Side-chain swaps in a minibinder against a RelE/StbE family toxin

The target is an addiction module toxin of the RelE/StbE family, from an unclassified Parcubacteria group organism: MASVKWSEDALKDLGRIDFVIAERIAAKVTWLEENFADIVPEKLHRDLSGLYKLRVGDYRVEYSVRGDFIIIEAVGHRRDIYRS

The starting binder has 93 residues: QEEALAELKAALQEAFSNFMRLFKRLMRMVGAAGGAPNPDDDDPDEALEAVMKRLSPRDRRIYYRARRLFRRFMRILRAFLRLEEEARRRRRR

Predicted starting complex, target first:
């Protein structure tokens, strides 16, 4: 069963985001953690840096998977998010 | 000041863990036996509203408590980030 960990950079990102949006992001990340084993593999898109993306409205959550852990690497607006 | 930052970081991690544990409980209550989810879905207002509609009045109180814990977590996070930035500036002097 996968477990979510938040990187320091991702927590800093979250702290800069409005409470309502940050709450939605946390809810979607919780959803991801609970449902990760059931996600169809073809829906897990990995970019050149090995990061996956989770959509929350106009925001994106970038994460990596390491063993049993889902590592939240960055959170930001789709225009501002850095892929690497 | 570094000791205070370490204590605040530990408190932040604990507050976040408590929030996440309660929120997982809520998702399990609503989403039990759900189908294959799609991480690309635009979510969140309709999904949250659907969750709220499924909850009994008692379980809605758990949801509102989880939201209050999240707001507290965010306030602690923002305080930690301010103190961390202040510490960085002092090291440059």
């Amino acid at each position: 069963m996968a477990s979510v960990k938040w990187s320091e950079d991702a927590l800093k990102d979250l702290g800069r985001i409005d409470f309502v949006i940050a709450e939605r992001i946390a809810a979607k990340v919780t959803w991801l953690e609970e449902n990760f084993a059931d996600i169809v593999p073809e829906k897990l898109h990995r970019d050149l840096s090995g990061l996956y993306k989770l959509r929350v409205g106009d925001y994106r959550v970038e994460y990596s998977v390491r063993g049993d852990f889902i590592i939240i690497e960055a959170v930001g607006h789709r225009r501002d998010i850095y892929r690497s | 000041q570094e000791e205070a930052l370490a204590e605040l970081k530990a408190a932040l991690q604990e507050a976040f863990s408590n929030f996440m544990r309660l929120f997982k409980r809520l998702m399990r209550m609503v989403g039990a036996a759900g189908g294959a989810p799609n991480p690309d879905d635009d979510d969140p207002d309709e999904a949250l509203e659907a969750v709220m509609k499924r909850l009994s009045p008692r379980d809605r109180r758990i949801y509102y408590r989880a939201r209050r814990l999240f707001r507290r977590f965010m306030r602690i996070l923002r305080a930690f980030l301010r103190l961390e930035e202040e510490a960085r500036r002092r090291r440059r002097r």

All structures and binding changes here are computed predictions, not experimental observations.

The site is mostly helical, with a strand carrying target W6 along one edge. Binder helix 1 covers target W6, A26 and T30 and forms salt bridges to E33 and E34. The following loop reaches target W31 and I39, while binder helix 3 lies along the target from E8 to A26. Each candidate is made from, and judged against, the best design so far, which I call the template.

1. With F70→L, predicted binding is on par with the template, so the swap is not kept. In helix 3, the phenylalanine lies against target A22, E23 and A26. Leucine keeps target E23 but exchanges the two alanines for target F19, apparently an even trade.

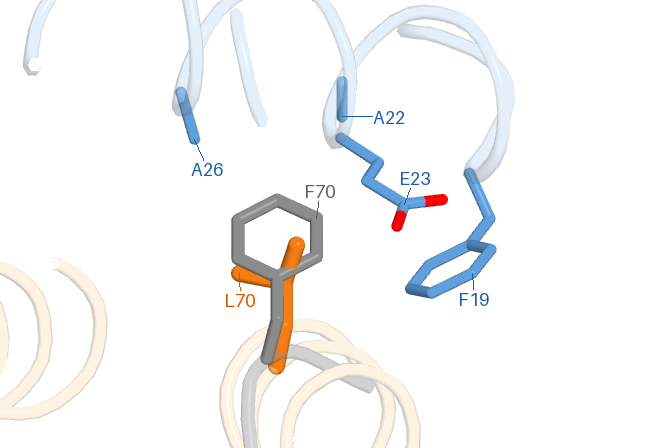
F70→L beside target F19, A22, E23 and A26, with the old side chain gray, the new one orange and target residues blue. Dashes in these pictures mark polar contacts in a single prediction; a bond that most other predictions lack is treated as absent in the text.

2. F16→L is predicted to stabilize the complex, and this candidate becomes the template. Either side chain meets target W6 from helix 1. With leucine, binder M20 reaches target V4, binder M27 reaches target W31 and binder K9 pairs with target E8, though the loop gives up some contacts. The smaller hydrophobe may let the whole helix settle closer.

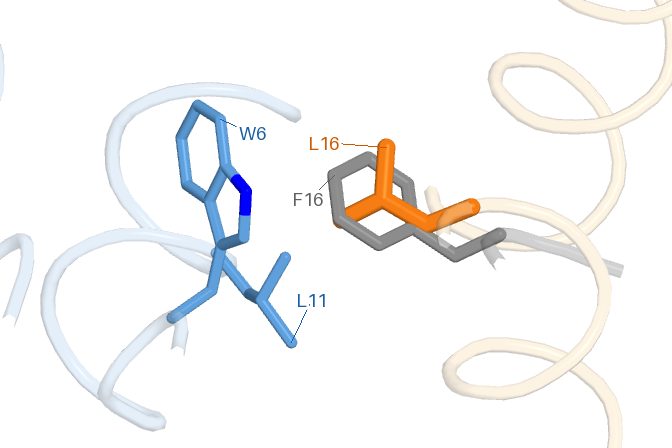
F16→L beside target W6 and L11.

3. I'd call F70→L, now on the L16 template, a big winner for predicted binding, and it is carried forward. Leucine leaves target A22, E23 and A26 for target F19, while binder L12 gains target L11 and binder M27 and A33 gain target E34. The same swap was neutral with F16 present, so its value depends on position 16. Perhaps both rings must shrink before the helices can seat well together.

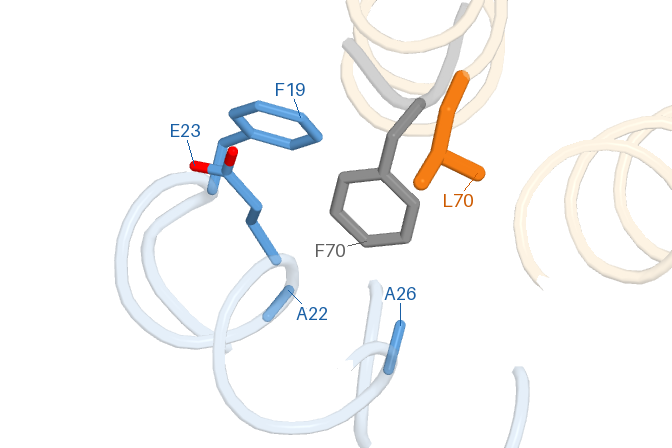
F70→L beside target F19, A22, E23 and A26.

4. After A47→G, modelled binding is far worse than the template's. This helix 2 alanine only grazes target A27 and W31, and glycine still grazes A27. So small a contact change hardly explains the loss; I suspect glycine's flexibility weakens the helix.

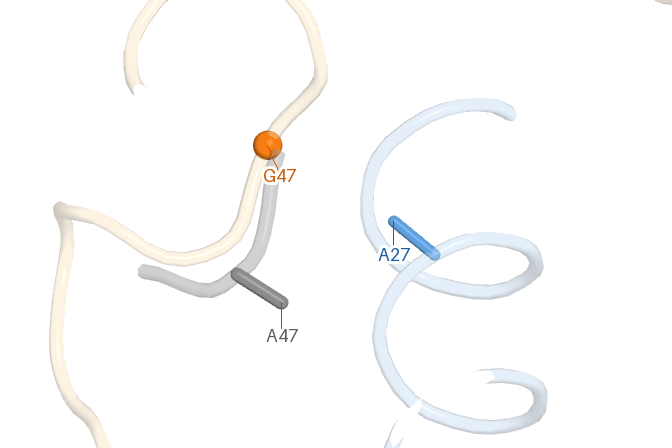
A47→G near target A27, with the old binder laid onto the new pose.

5. P39→A destabilizes the modelled complex. The loop proline rests on target I39, whereas alanine finds no lasting partner, and the backbone hydrogen bond from binder A33 to target N35 also goes. Proline probably supplies both a nonpolar contact and a restraint on the loop's shape.

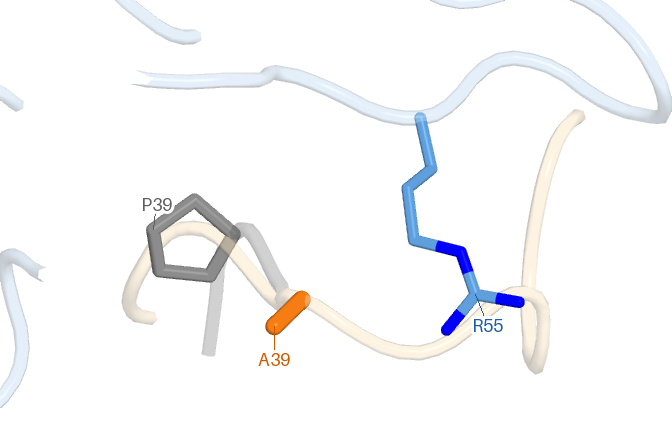
P39→A near target R55, with the old binder superposed on the new pose.

6. R71→P is a heavy loser for predicted binding. The arginine leans on target F19 from helix 3. The proline variant cannot be placed reliably, so its contacts are unknown, but a residue with no backbone NH probably disrupts this helix.

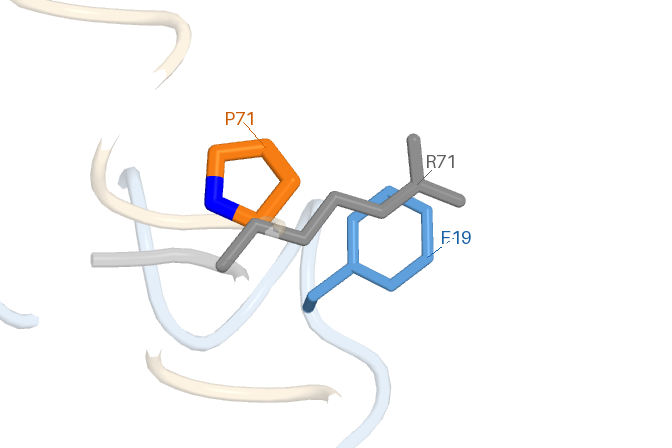
R71→P beside target F19.

7. With L77→H, computed binding is about level with the template, which stays as it is. Leucine in helix 3 covers target G15, while histidine only brushes target L11, K12 and G15. Close hydrophobic contact at this spot seems to contribute little.

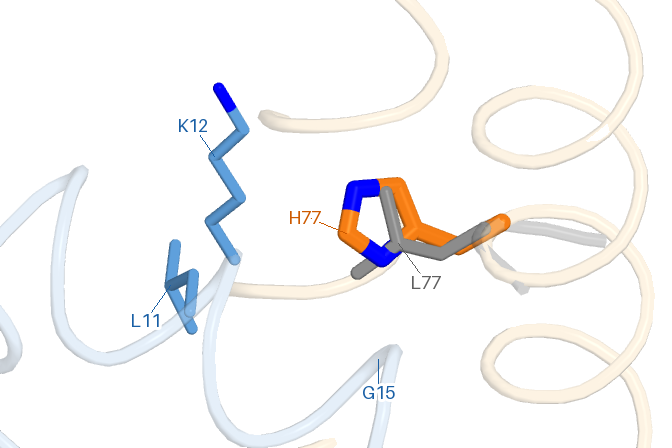
L77→H beside target L11, K12 and G15.

8. R28→K is predicted to destabilize the complex severely. Lysine preserves the salt bridge from helix 1 to target E34 but not arginine's snug fit against it. Binder M27 and A33 also lose that glutamate, and binder K24 bridges to it while easing off target E33. Charge alone seems insufficient, and the longer side chain with its flat guanidinium may organize this corner.

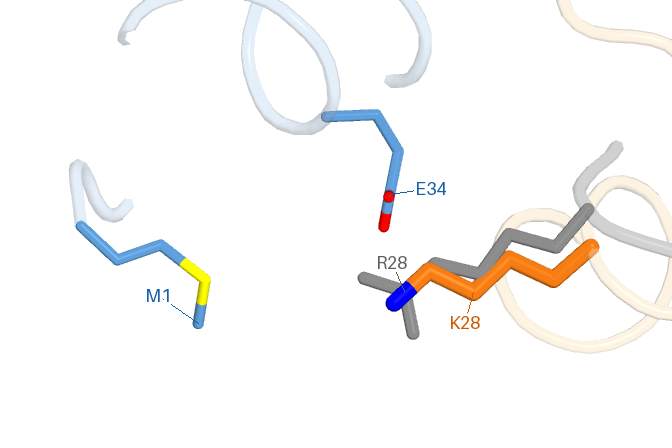
R28→K with target M1 and E34.

9. I'd count A36→K a loser for predicted binding. The loop alanine skims target W31, while lysine reaches target D38. Binder D40 gains a hydrogen bond to target H45, but binder A33 loses its bond to target N35 and binder K24 loosens from target E33. The long side chain may win its contact by pulling the loop out of place.

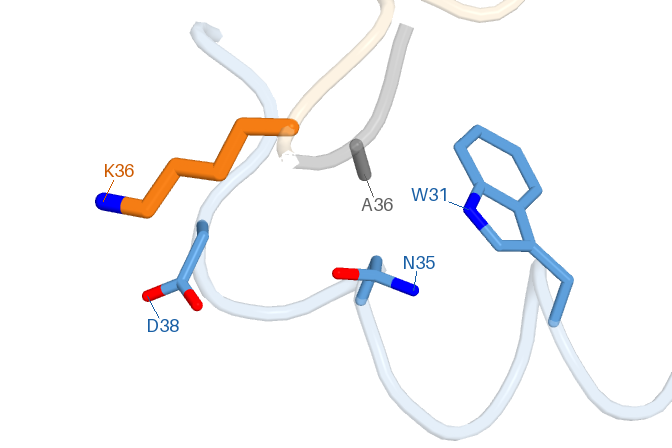
A36→K beside target W31, N35 and D38.

10. After D43→Y, expected binding falls far below the template's. The loop aspartate has no persistent target partner. Tyrosine finds target K28, and binder L16 adds target L14, but binder K24 and M27 lose close contact with target E33 and E34, respectively. Either the ring displaces the binder or the aspartate was supporting the loop; the contacts cannot tell us which, if either.

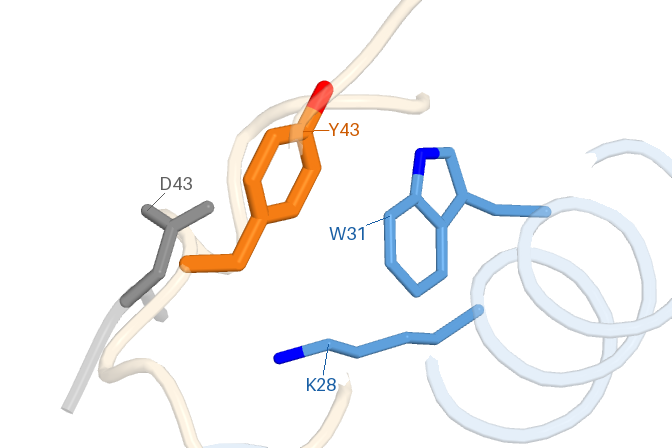
D43→Y beside target K28 and W31.

11. A33→L strongly destabilizes the computed complex. This loop alanine nestles against target E34 and makes a backbone hydrogen bond to target N35. Leucine holds neither, and binder M27 also comes off target E34. There is probably room here only for a small side chain.

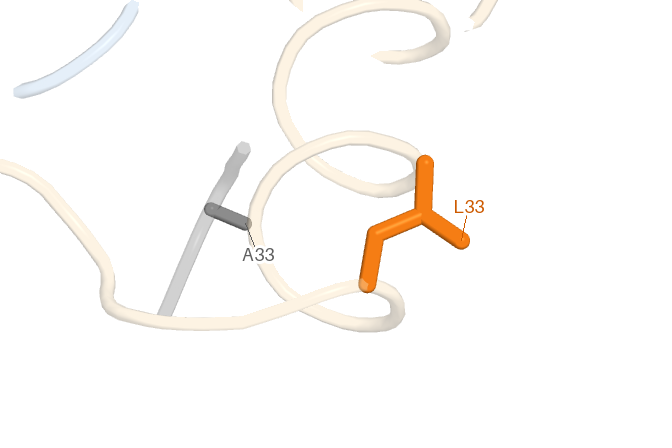
A33→L, with the old binder laid onto the new pose and no target residue near enough to draw.

12. F23→M comes out a loser for predicted binding. The helix 1 ring spans target A27 and T30, and methionine retains only T30. Binder K24 picks up that threonine too, but binder M27 and A33 slip off target E34. A broad, rigid ring seems to cover these small target residues better than a flexible chain.

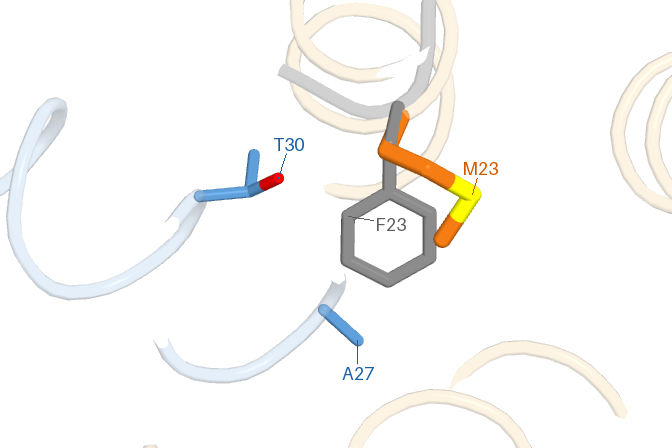
F23→M beside target A27 and T30.

13. With Q13→Y, modelled binding is worse than the template's. Glutamine in helix 1 hydrogen-bonds to the backbone of target W6, while tyrosine lies on target L11. Some contacts appear elsewhere, but binder L12 loses target L11 and binder M20 loses target V29 and T30. I infer that the bulky ring competes with its neighbor and shifts the helix.

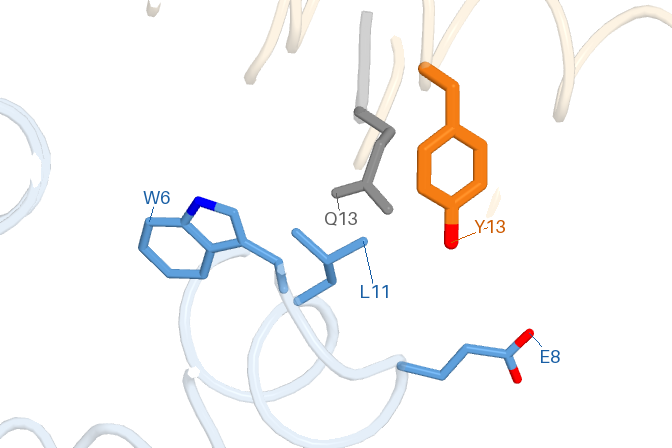
Q13→Y beside target W6, E8 and L11.

14. Q13→E leaves the predicted stability of the complex essentially unchanged and is not adopted. Glutamate also trades the bond to target W6 for contact with target L11, but without disturbing other contacts. That suggests the hydrogen bond is dispensable and tyrosine's trouble was its bulk.

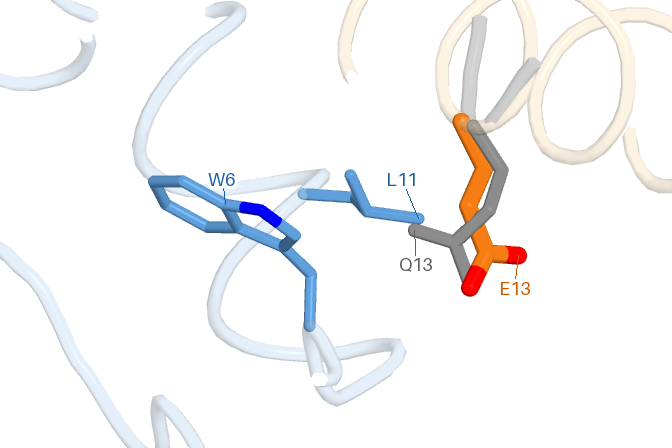
Q13→E beside target W6 and L11.

15. I'd call M74→Q a winner for predicted binding, and it joins the template. Methionine in helix 3 touches target L14, F19 and A22. Glutamine keeps the latter two and hydrogen-bonds to the backbone of target L14 and I17. A target helix ends here, so the amide plausibly satisfies exposed backbone groups that methionine cannot. Meanwhile binder K9 gains target L11, and binder Q13 releases the backbone of target W6.

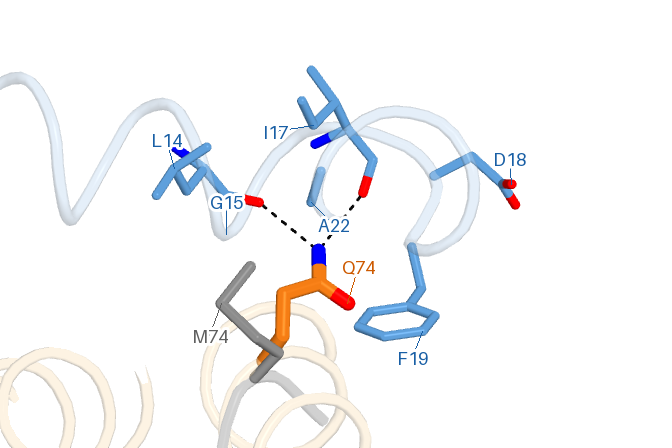
M74→Q beside target L14, G15, I17, D18, F19 and A22.

16. After L48→V, computed binding is weaker than the new template's. Leucine reaches from helix 2 to target E23 and A27, whereas valine scarcely meets A27. New contacts from binder P37 to target N35 and D38 do not compensate. Valine is probably too short, and its β-branch suits a helix less well.

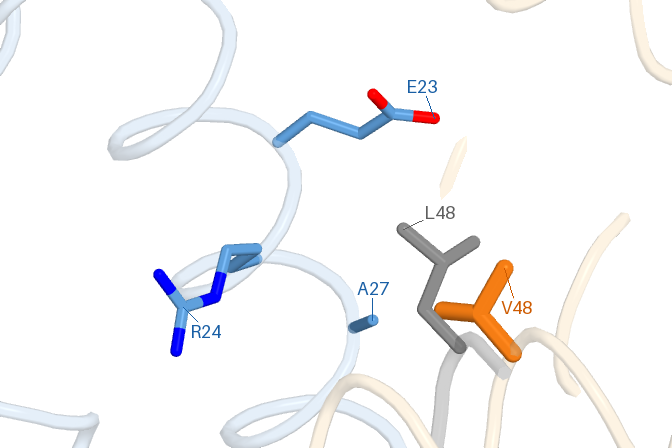
L48→V beside target E23, R24 and A27.

17. L81→I is predicted to destabilize the complex. Leucine in helix 3 covers target K12 and G15, and isoleucine keeps only K12. The binder gains contacts around target E23 and A27, but its K9 loses target L11 and its R28 sits less closely on target E34. The two side chains are isomers, so shape is the likely cause.

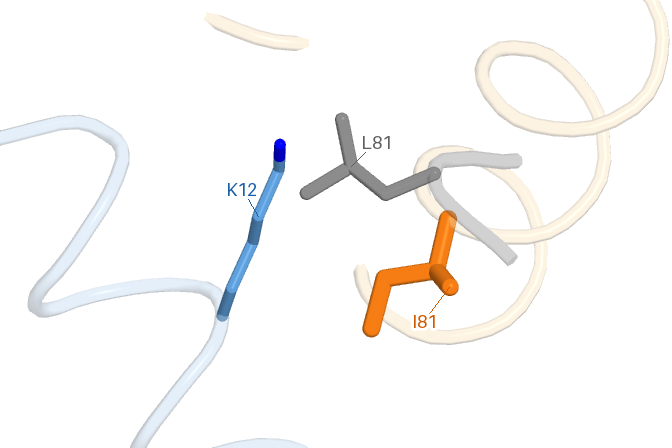
L81→I beside target K12, with the old binder superposed on the new pose.

The best design carries F16→L + F70→L + M74→Q, has a confidently modelled interface and is predicted to bind far better than the start: QEEALAELKAALQEALSNFMRLFKRLMRMVGAAGGAPNPDDDDPDEALEAVMKRLSPRDRRIYYRARRLLRRFQRILRAFLRLEEEARRRRRR

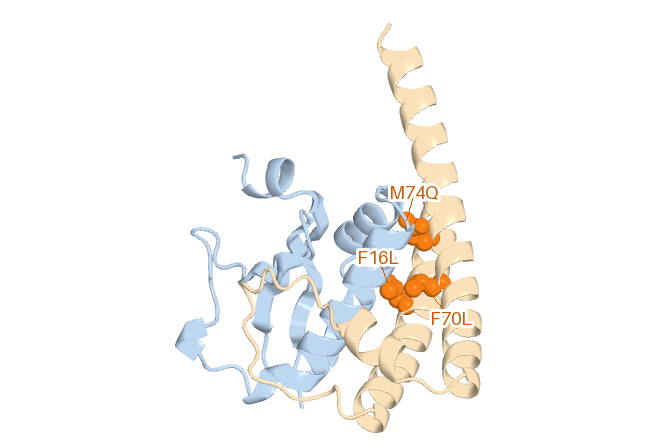
The whole final complex, with the target pale blue, the binder pale orange and the side chains of F16→L + F70→L + M74→Q as orange spheres.

The predictions favor hydrophobes sized to each patch of this target. Leucine suits binder position 16, against target W6 and L14, and once that is in place it also suits position 70, against target F19. Binder position 23 does better with phenylalanine over target A27 and T30, and positions 48 and 81 with leucine than with the β-branched replacements tried.

Among polar contacts, they favor glutamine at binder position 74, facing the backbone of target L14 and I17, and arginine at binder position 28. That arginine gathers with binder M27 and A33 around target E34, a cluster disturbed in many of the losing candidates.

Binder positions 13 and 77 allow some latitude, accepting glutamate and histidine respectively. The predictions argue against glycine at 47 or proline at 71 in the binder's helices, against removing its loop proline at 39, and against bulky side chains at 13, 33, 36 and 43, even when they make a new contact with the target.